Q: What is the target, and where does the binder sit on it?

A: It is a beta-lactamase family protein from Nocardia, possibly a single domain. The site combines a strand edge, a neighboring helix and nearby loops. All structures and binding outcomes here come from computation, and none from measurement.

Q: The target sequence is: MLSICAVRSGQAPFYAINSDVPHDDCARLACRLGPRGHAESHRVTAADLARLVLALPAEELNTLAHNSVDDLAVGMPAGTTVAGAGGWSRRLRHGAALISPTDAAPYALAVCYTGPLATGRALGDPATRLLARIAAQVWSLRRG

The starting design, a 63-residue minibinder, is: MTETIEIEKPDYTLTFTIKDNKVIRVKLYRGDKVRIYNIKAIKSTKPIIKLNEDIFELLIKEE

Computed backbone of the complex, before any changes:
């Protein structure tokens, strides 16, 4: 099960796959993306995670940019500013980030994956390649 | 004005539904299973089909 949401502030998503389909949360990802994440159930959608990222104040984004492990950042060109967080457990691999290109407007990207590629490891998981590839492919849509 | 484009691979088939020149759905057929993905995109069909082909190729190869 795969969900994707890529969206700029104040706009409809410029790319989405099943963005309203719920996934179980992992590593408390929703609440790590700000106070509005604490009020929800343990279910998340890619659309919700992307909107939470867009709502973060600059100081929280700066913290995420320096201190978080994020599979989505692996898919970005070197030197791209990425402020994101990831969650993982057996069968669950999620990521949400604000991506700031030098040549296009910033956008939020959220990916939720539930399936066998997520083995419960933080590193060396096949799901990391999937999320990184999705981030790279969505990056190609950044202008437009 | 609904169209269907089928892309057949050795181990799976992708069926794209296009409405008003936008991709709105991909069905992934593998064995006797089907997975349905609802899509929203602002780009025209060719870039979105290529992007989805690449994503699903990786997903199937790794699963």
């Amino acid at each position: 099960m795969l969900s994707i949401c890529a969206v700029r502030s104040g706009q409809a998503p410029f790319y989405a796959i099943n963005s309203d389909v719920p996934h179980d949360d992992c590593a408390r990802l929703a609440c790590r993306l700000g106070p509005r994440g604490h009020a929800e159930s343990h279910r998340v959608t890619a659309a919700d995670l992307a909107r939470l990222v867009l709502a973060l104040p600059a100081e929280e984004l700066n913290t995420l940019a320096h201190n978080s492990v994020d599979d989505l950042a692996v898919g970005m060109p070197a030197g791209t500013t990425v402020a994101g967080a990831g969650g993982w457990s057996r069968r669950l691999r999620h990521g949400a980030a604000l991506i700031s290109p030098t040549d296009a407007a910033p956008y939020a990207l959220a990916v939720c994956y539930t399936g066998p590629l997520a083995t419960g490891r933080a590193l060396g998981d096949p799901a990391t390649r999937l999320l990184a590839r999705i981030a790279a492919q969505v990056w190609s849509l950044r202008r437009g | 004005m609904t169209e269907t484009i089928e892309i057949e691979k050795p181990d799976y088939t992708l069926t794209f539904t296009i409405k008003d020149n936008k991709v709105i759905r991909v069905k992934l057929y593998r064995g006797d299973k089907v997975r349905i993905y609802n899509i929203k995109a602002i780009k025209s069909t060719k870039p979105i089909i290529k992007l989805n082909e690449d994503i699903f190729e990786l997903l199937i190869k790794e699963e």

How do they meet?

A: The binder's fourth strand and the following loop run along the target's strand, with N38, K40 and I42 pairing backbones with target N18, A16 and F14. The binder's helix sets I48, L51, I55, L58 and L59 against a surface formed by target Y15, L130, R133, I134, Q137 and L141. Binder D54 and E62 form salt bridges with target R133 and R129.

This design is the template until a mutant outperforms it. Every swap is in the binder.

Q: How would K40→R with I55→V change the interaction with the target?

A: It is predicted to weaken it greatly. R40 keeps the backbone pairing with target A16, and V55 still meets target I134, so the contacts don't explain the drop. Valine is a carbon shorter and may fill the space less well, but either swap could be responsible.

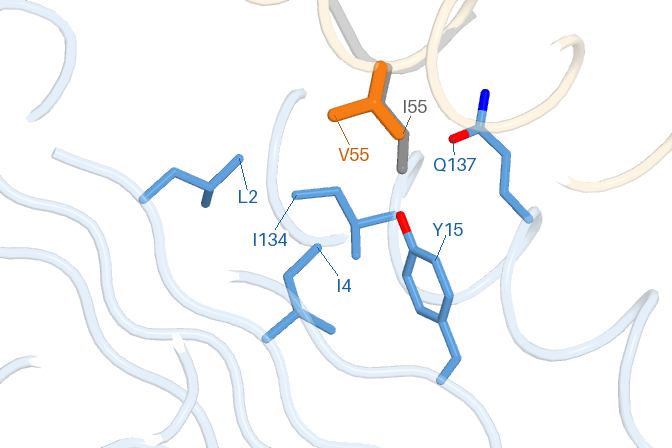
I55→V near target Y15, I134 and Q137, with the old side chain gray, the new one orange and target residues blue. These views use one predicted model apiece and draw its polar contacts as dashes; the description keeps to bonds found in a majority of the models.

Q: If K43→E and L51→H were adopted, would they be worth keeping?

A: No, predicted binding declines sharply. K43 lies against target L141 and hydrogen-bonds to the backbone of target R143, whereas E43 finds no lasting partner. H51 still reaches target Q137 and L141, adding a hydrogen bond to Q137, but leaves Y15. The binder shifts, breaking the hydrogen bonds from its I36, I42 and D54 to target N18, F14 and Q137. Polar groups probably suit the greasy patch around L141 poorly.

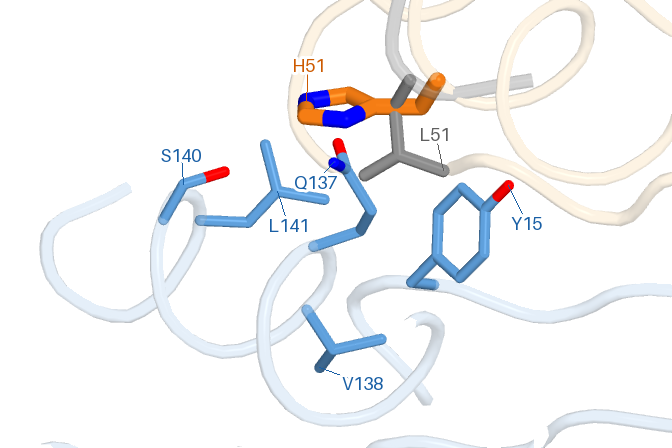
L51→H among target Y15, Q137 and L141.

Q: Is the mutant with L59→I and E63→R a weaker or stronger partner?

A: Much weaker, it appears, with no reliable predicted placement on the target. In the template, L59 rests on target L130, while E63 hydrogen-bonds to target Y113 and lies along P116 and L117. Reversing the terminal residue's charge near an arginine-bearing helix could hurt, as could isoleucine's different branching.

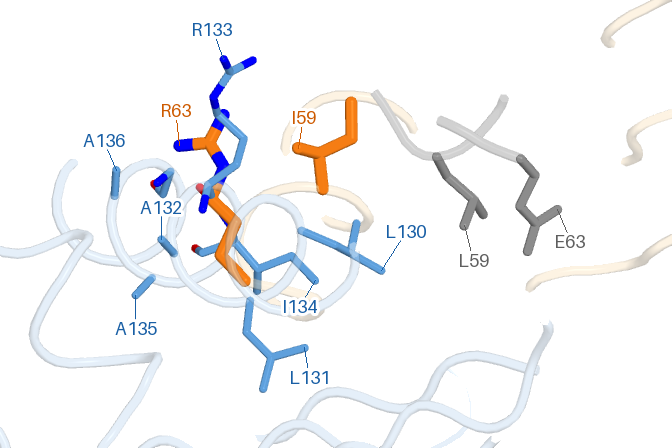
E63→R and L59→I, overlaid on the template's pose, with target L130, R133 and I134.

Q: Would Y37→L with I39→H bind better or worse than the template?

A: Far worse, by prediction, and the binding position becomes uncertain. Y37 covers target I17, and I39 only brushes target Y15, A16 and I17. Removing an aromatic ring and adding a polar one may unsettle the strand that pairs with the target.

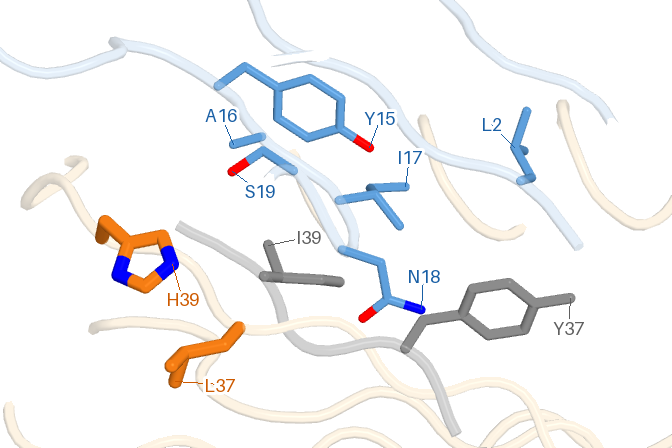
I39→H and Y37→L, overlaid on the template's pose, beside target Y15, A16 and I17.

Q: What would Y37→D with E62→D do to the interaction?

A: It is expected to weaken it severely, leaving no dependable model of the complex. Aspartate puts a charge where Y37 meets the hydrophobic target I17, and it is a poor strand former. D62 keeps its charge but may be too short to lie against target L117 and bridge to R129 as E62 does.

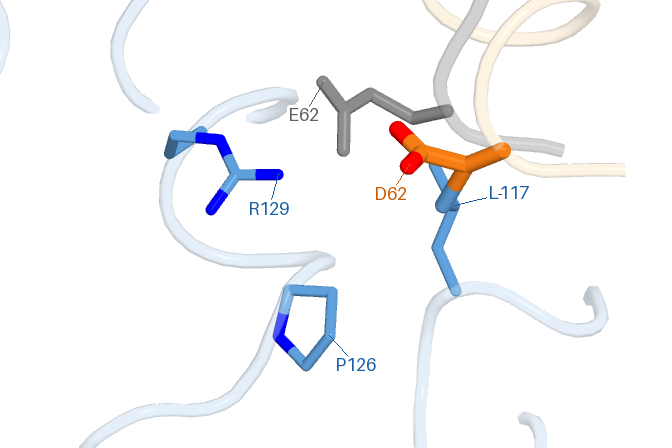
E62→D near target L117, P126 and R129.

Q: Would I48→V and L59→F be worth keeping?

A: No, modelled binding falls steeply, and the binder has no clear placement. I48 contacts target Y15 and L141, and L59 contacts target L130. Both replacements are hydrophobic, one smaller and one larger, which suggests that shape matters at one or both positions.

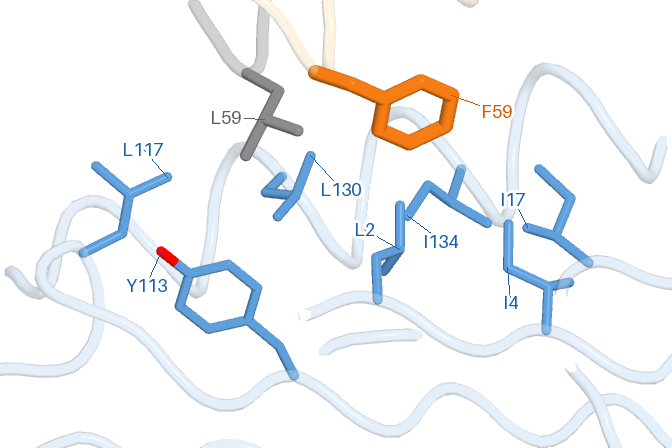
L59→F, overlaid on the template's pose, among target Y113, L117, L130 and I134.

Q: Does I36→T with L51→I make a weaker or stronger partner?

A: Stronger, the prediction says, so this mutant becomes the template. I51 keeps leucine's contacts with target Q137 and L141 but not Y15. I36 has a backbone hydrogen bond to target N18, which T36 only grazes in this model. These contacts don't explain the gain. Threonine suits strands and isoleucine keeps position 51 nonpolar, but neither can take the credit alone.

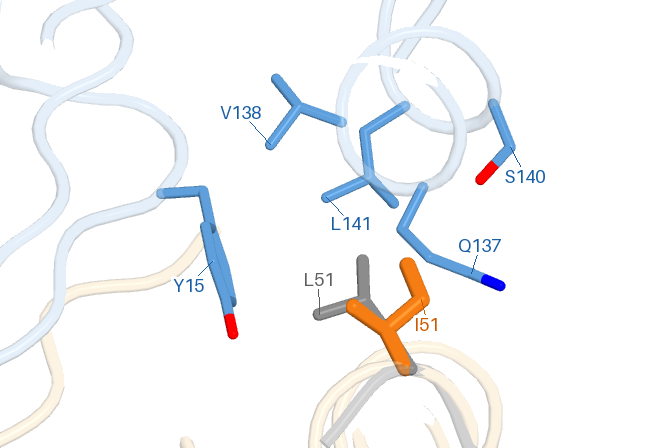
L51→I beside target Y15, Q137 and L141.

Q: Would K40→P with L58→R bind better or worse than this template?

A: Far worse in the prediction, with no trustworthy binding arrangement. K40 pairs its backbone with target A16, and proline lacks the amide hydrogen that strand pairing uses. L58 nestles against target L130 and R133, where an arginine would bring like charges together. Either could be enough.

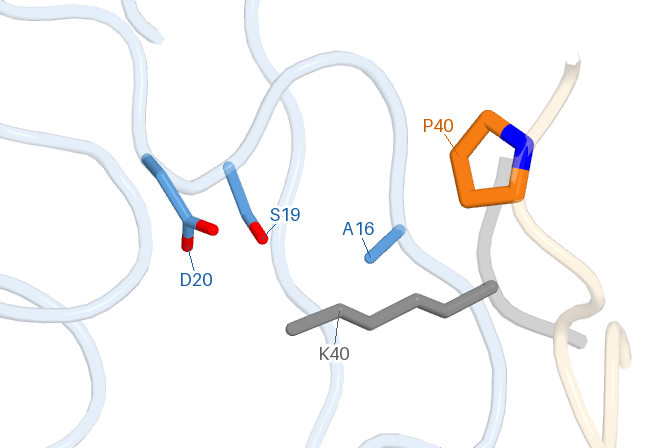
K40→P, overlaid on the template's pose, near target A16, S19 and D20.

Q: How would R35→M with L59→F affect the interaction?

A: It is computed to weaken it greatly. Position 35 has no consistent target contact with either residue. F59 keeps target L130 and also reaches Y113, so the extra contact doesn't translate into a better design. Both mutants with F59 fare badly, which hints that the ring fits poorly, though M35 could affect the binder's own fold.

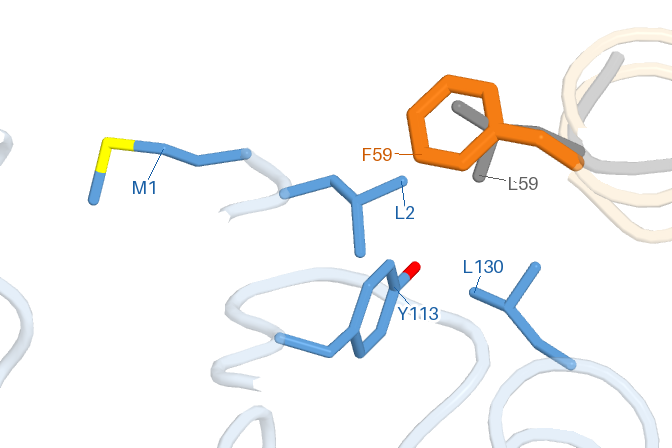
L59→F near target L2, Y113 and L130.

Q: If I42→L and I55→V were adopted, would they be worth keeping?

A: No, predicted binding declines. L42 preserves both the backbone pairing and the side-chain contact with target F14. I55 touches target I134 and Q137 in this template, while V55 reaches only I134. V55 again accompanies a loss, so isoleucine's extra carbon probably helps.

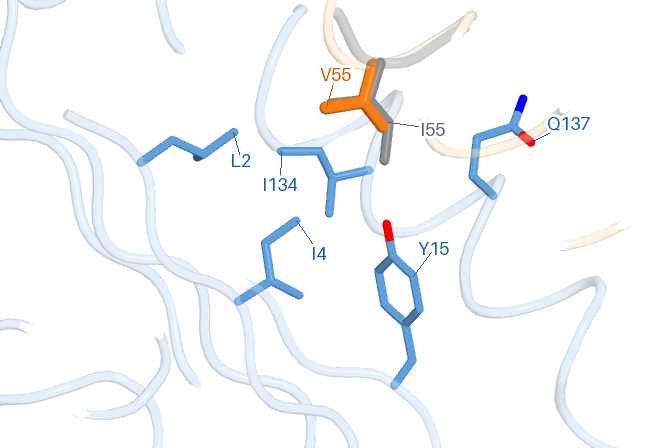
I55→V among target I4, Y15, I134 and Q137.

Q: Is the mutant with I39→V and K43→F a weaker or stronger partner?

A: Stronger, it appears from the model, and it becomes the template, with T36 and I51 retained. K43 has no steady hold on the target in the preceding template, whereas F43 settles against target F14, L141 and G144. V39 gives up isoleucine's contact with target I17 and just skims A16, and binder I48 loses touch with target L141. An aromatic ring covering the hydrophobic patch is the likeliest source of the gain, although V39 may contribute.

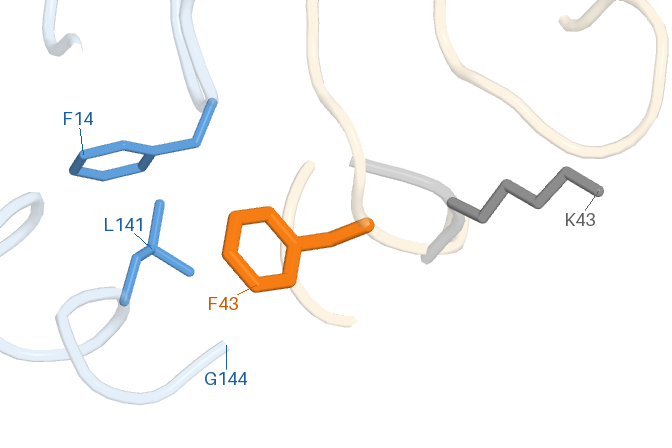
K43→F with target F14, L141 and G144.

Q: Would F43→L with L58→Y bind better or worse than the template?

A: Worse, by prediction. L43 keeps target L141 and G144 but no longer reaches F14. Y58 adds target R129 to leucine's contacts with L130 and R133, while the salt bridge from binder E62 to R129 disappears. The smaller residue at 43 may cover too little, and the larger one at 58 may get in the bridge's way.

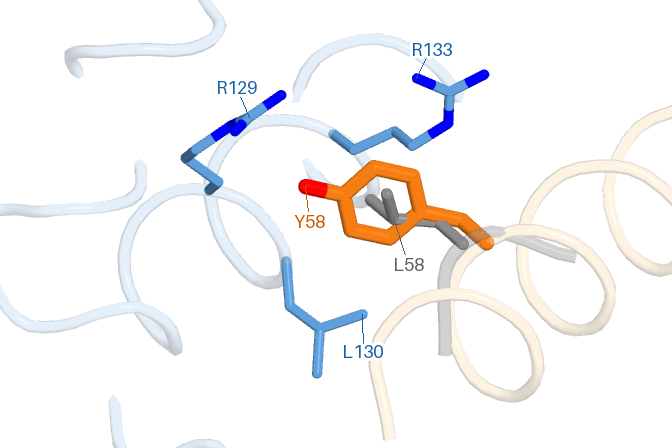
L58→Y beside target R129, L130 and R133.

Q: How would Y37→R with L59→A change the interaction?

A: It is expected to weaken it drastically, and the binder's position is unresolved. Y37 lies over target I17 and N18 in this template, and arginine trades its ring for a flexible, charged chain. Alanine removes most of the side chain that meets target L130. Both the strand and the helix probably lose hydrophobic support.

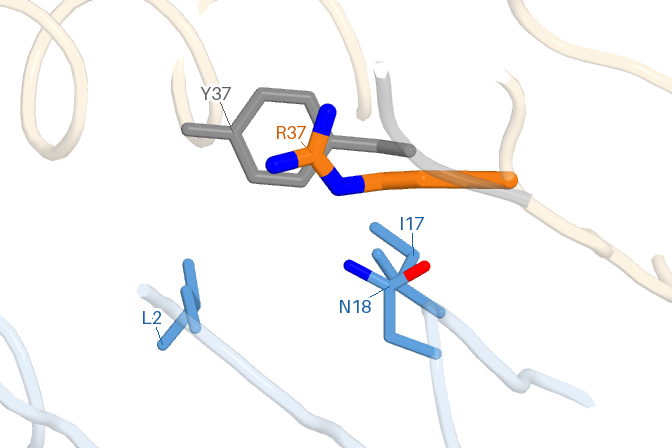
Y37→R near target L2, I17 and N18.

Q: Would I51→W and E63→G be worth adopting?

A: No, computed binding drops heavily, with no convincing placement. Tryptophan may be too large for the spot I51 fills against target Q137 and L141. Glycine removes the side chain at 63, which in the template engages target Y113, P116 and L117.

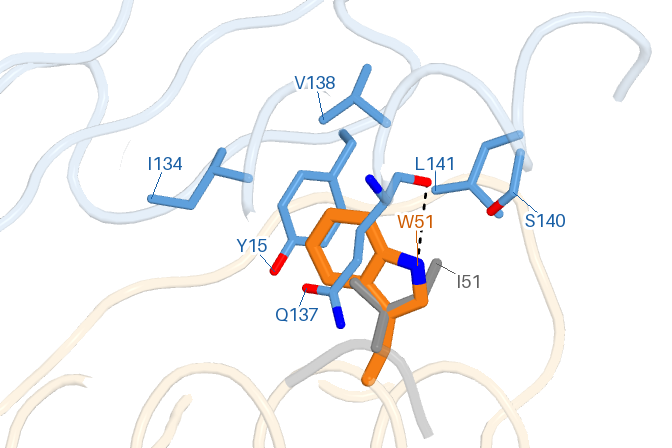
I51→W among target Y15, I134, Q137 and L141.

Q: Does I42→F with I51→H make a weaker or stronger partner?

A: A much weaker one, it seems, and the prediction settles on no reliable arrangement. I42 pairs with and leans against target F14, where a bulky ring might crowd binder F43. Histidine again brings polarity to the contact with target Q137 and L141. The mutants so far suggest that position 51 prefers a medium-sized aliphatic residue.

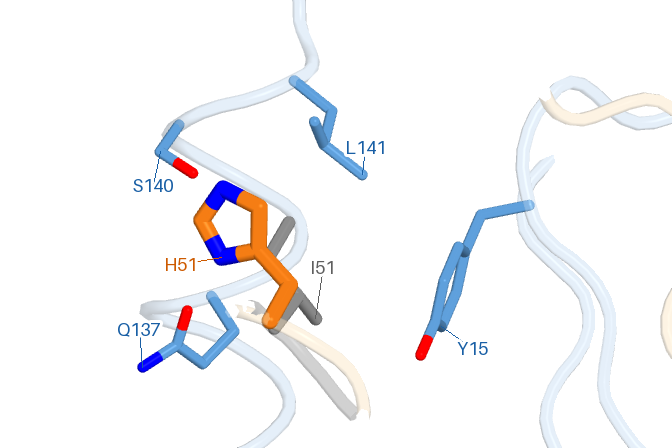
I51→H beside target Y15, Q137 and L141.

Q: Would V39→A with D54→A bind better or worse than the template?

A: Far worse, according to the model. A39, like V39, makes only glancing contact. D54 forms a salt bridge with target R133 and a hydrogen bond with Q137, while A54 merely touches Q137. Elsewhere, binder I51 and N52 gain contact with target Y15, and I55 with target I4, but binder I48 leaves Y15 and T36 loses the backbone hydrogen bond to target N18 that it has in this template. Losing aspartate's polar links is the likelier cause, though alanine may also destabilize the strand.

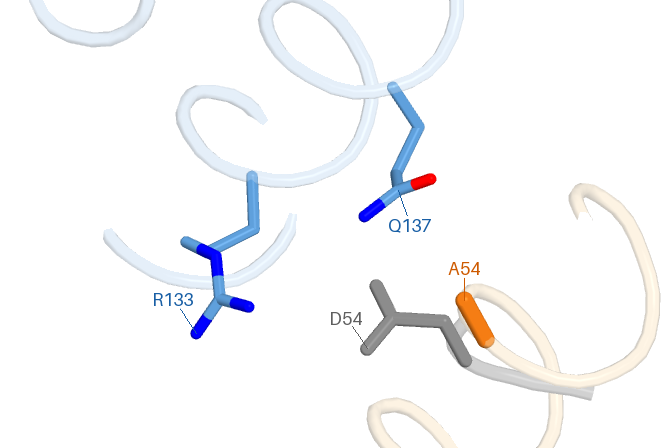
D54→A with target R133 and Q137.

Q: What would K40→F with L59→I do to the interaction?

A: It is predicted to weaken it greatly, leaving the binding position in doubt. In this template, K40 pairs with and rests against target A16, and forms a salt bridge with target D20 that phenylalanine cannot make. Charge isn't necessarily the whole story, since the R40 mutant also fares badly. I59 again alters the shape presented to target L130.

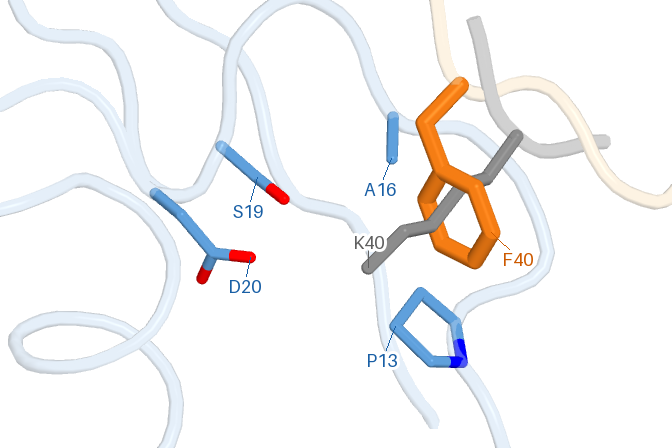
K40→F near target P13, A16, S19 and D20.

Q: Which design is best overall?

A: The template carrying I36→T, I39→V, K43→F and L51→I. It is predicted to bind far better than the starting design, with a confidently modelled interface.

Its sequence is: MTETIEIEKPDYTLTFTIKDNKVIRVKLYRGDKVRTYNVKAIFSTKPIIKINEDIFELLIKEE

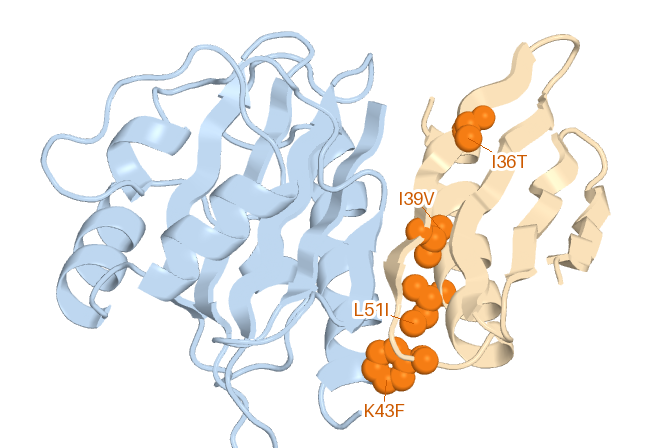
The final complex, with the target pale blue, the binder pale orange and the side chains that differ from the start as orange spheres.

Q: What does this target want from a binder?

A: The predictions favor a paired strand beside a closely fitted helix, though swaps come in pairs, so each position's preference is an inference.

Along the strand and loop, binder N38, K40 and I42 pair with target N18, A16 and F14. The favored side chains are tyrosine at 37 over target I17, lysine at 40 near target D20, isoleucine at 42, and an aromatic ring at 43 against target F14, L141 and G144. The β-branched T36 and V39 fit alongside.

On the helix, the predictions favor medium-sized aliphatic residues: I48 at target Y15, I51 at L141, I55 at I134, and L58 and L59 at L130. Binder N52 hydrogen-bonds to target Y15, and F56 meets target I17. Acidic residues complete the interface, with D54 at target R133, E62 at R129 and E63 at Y113.

The predictions disfavor proline in the paired strand, charge at 37, histidine or tryptophan at 51, valine at 55, and shortening, removing or reversing the acidic side chains. Position 59 looks especially particular, since every mutant that replaces its leucine, even with isoleucine, is predicted to bind far worse.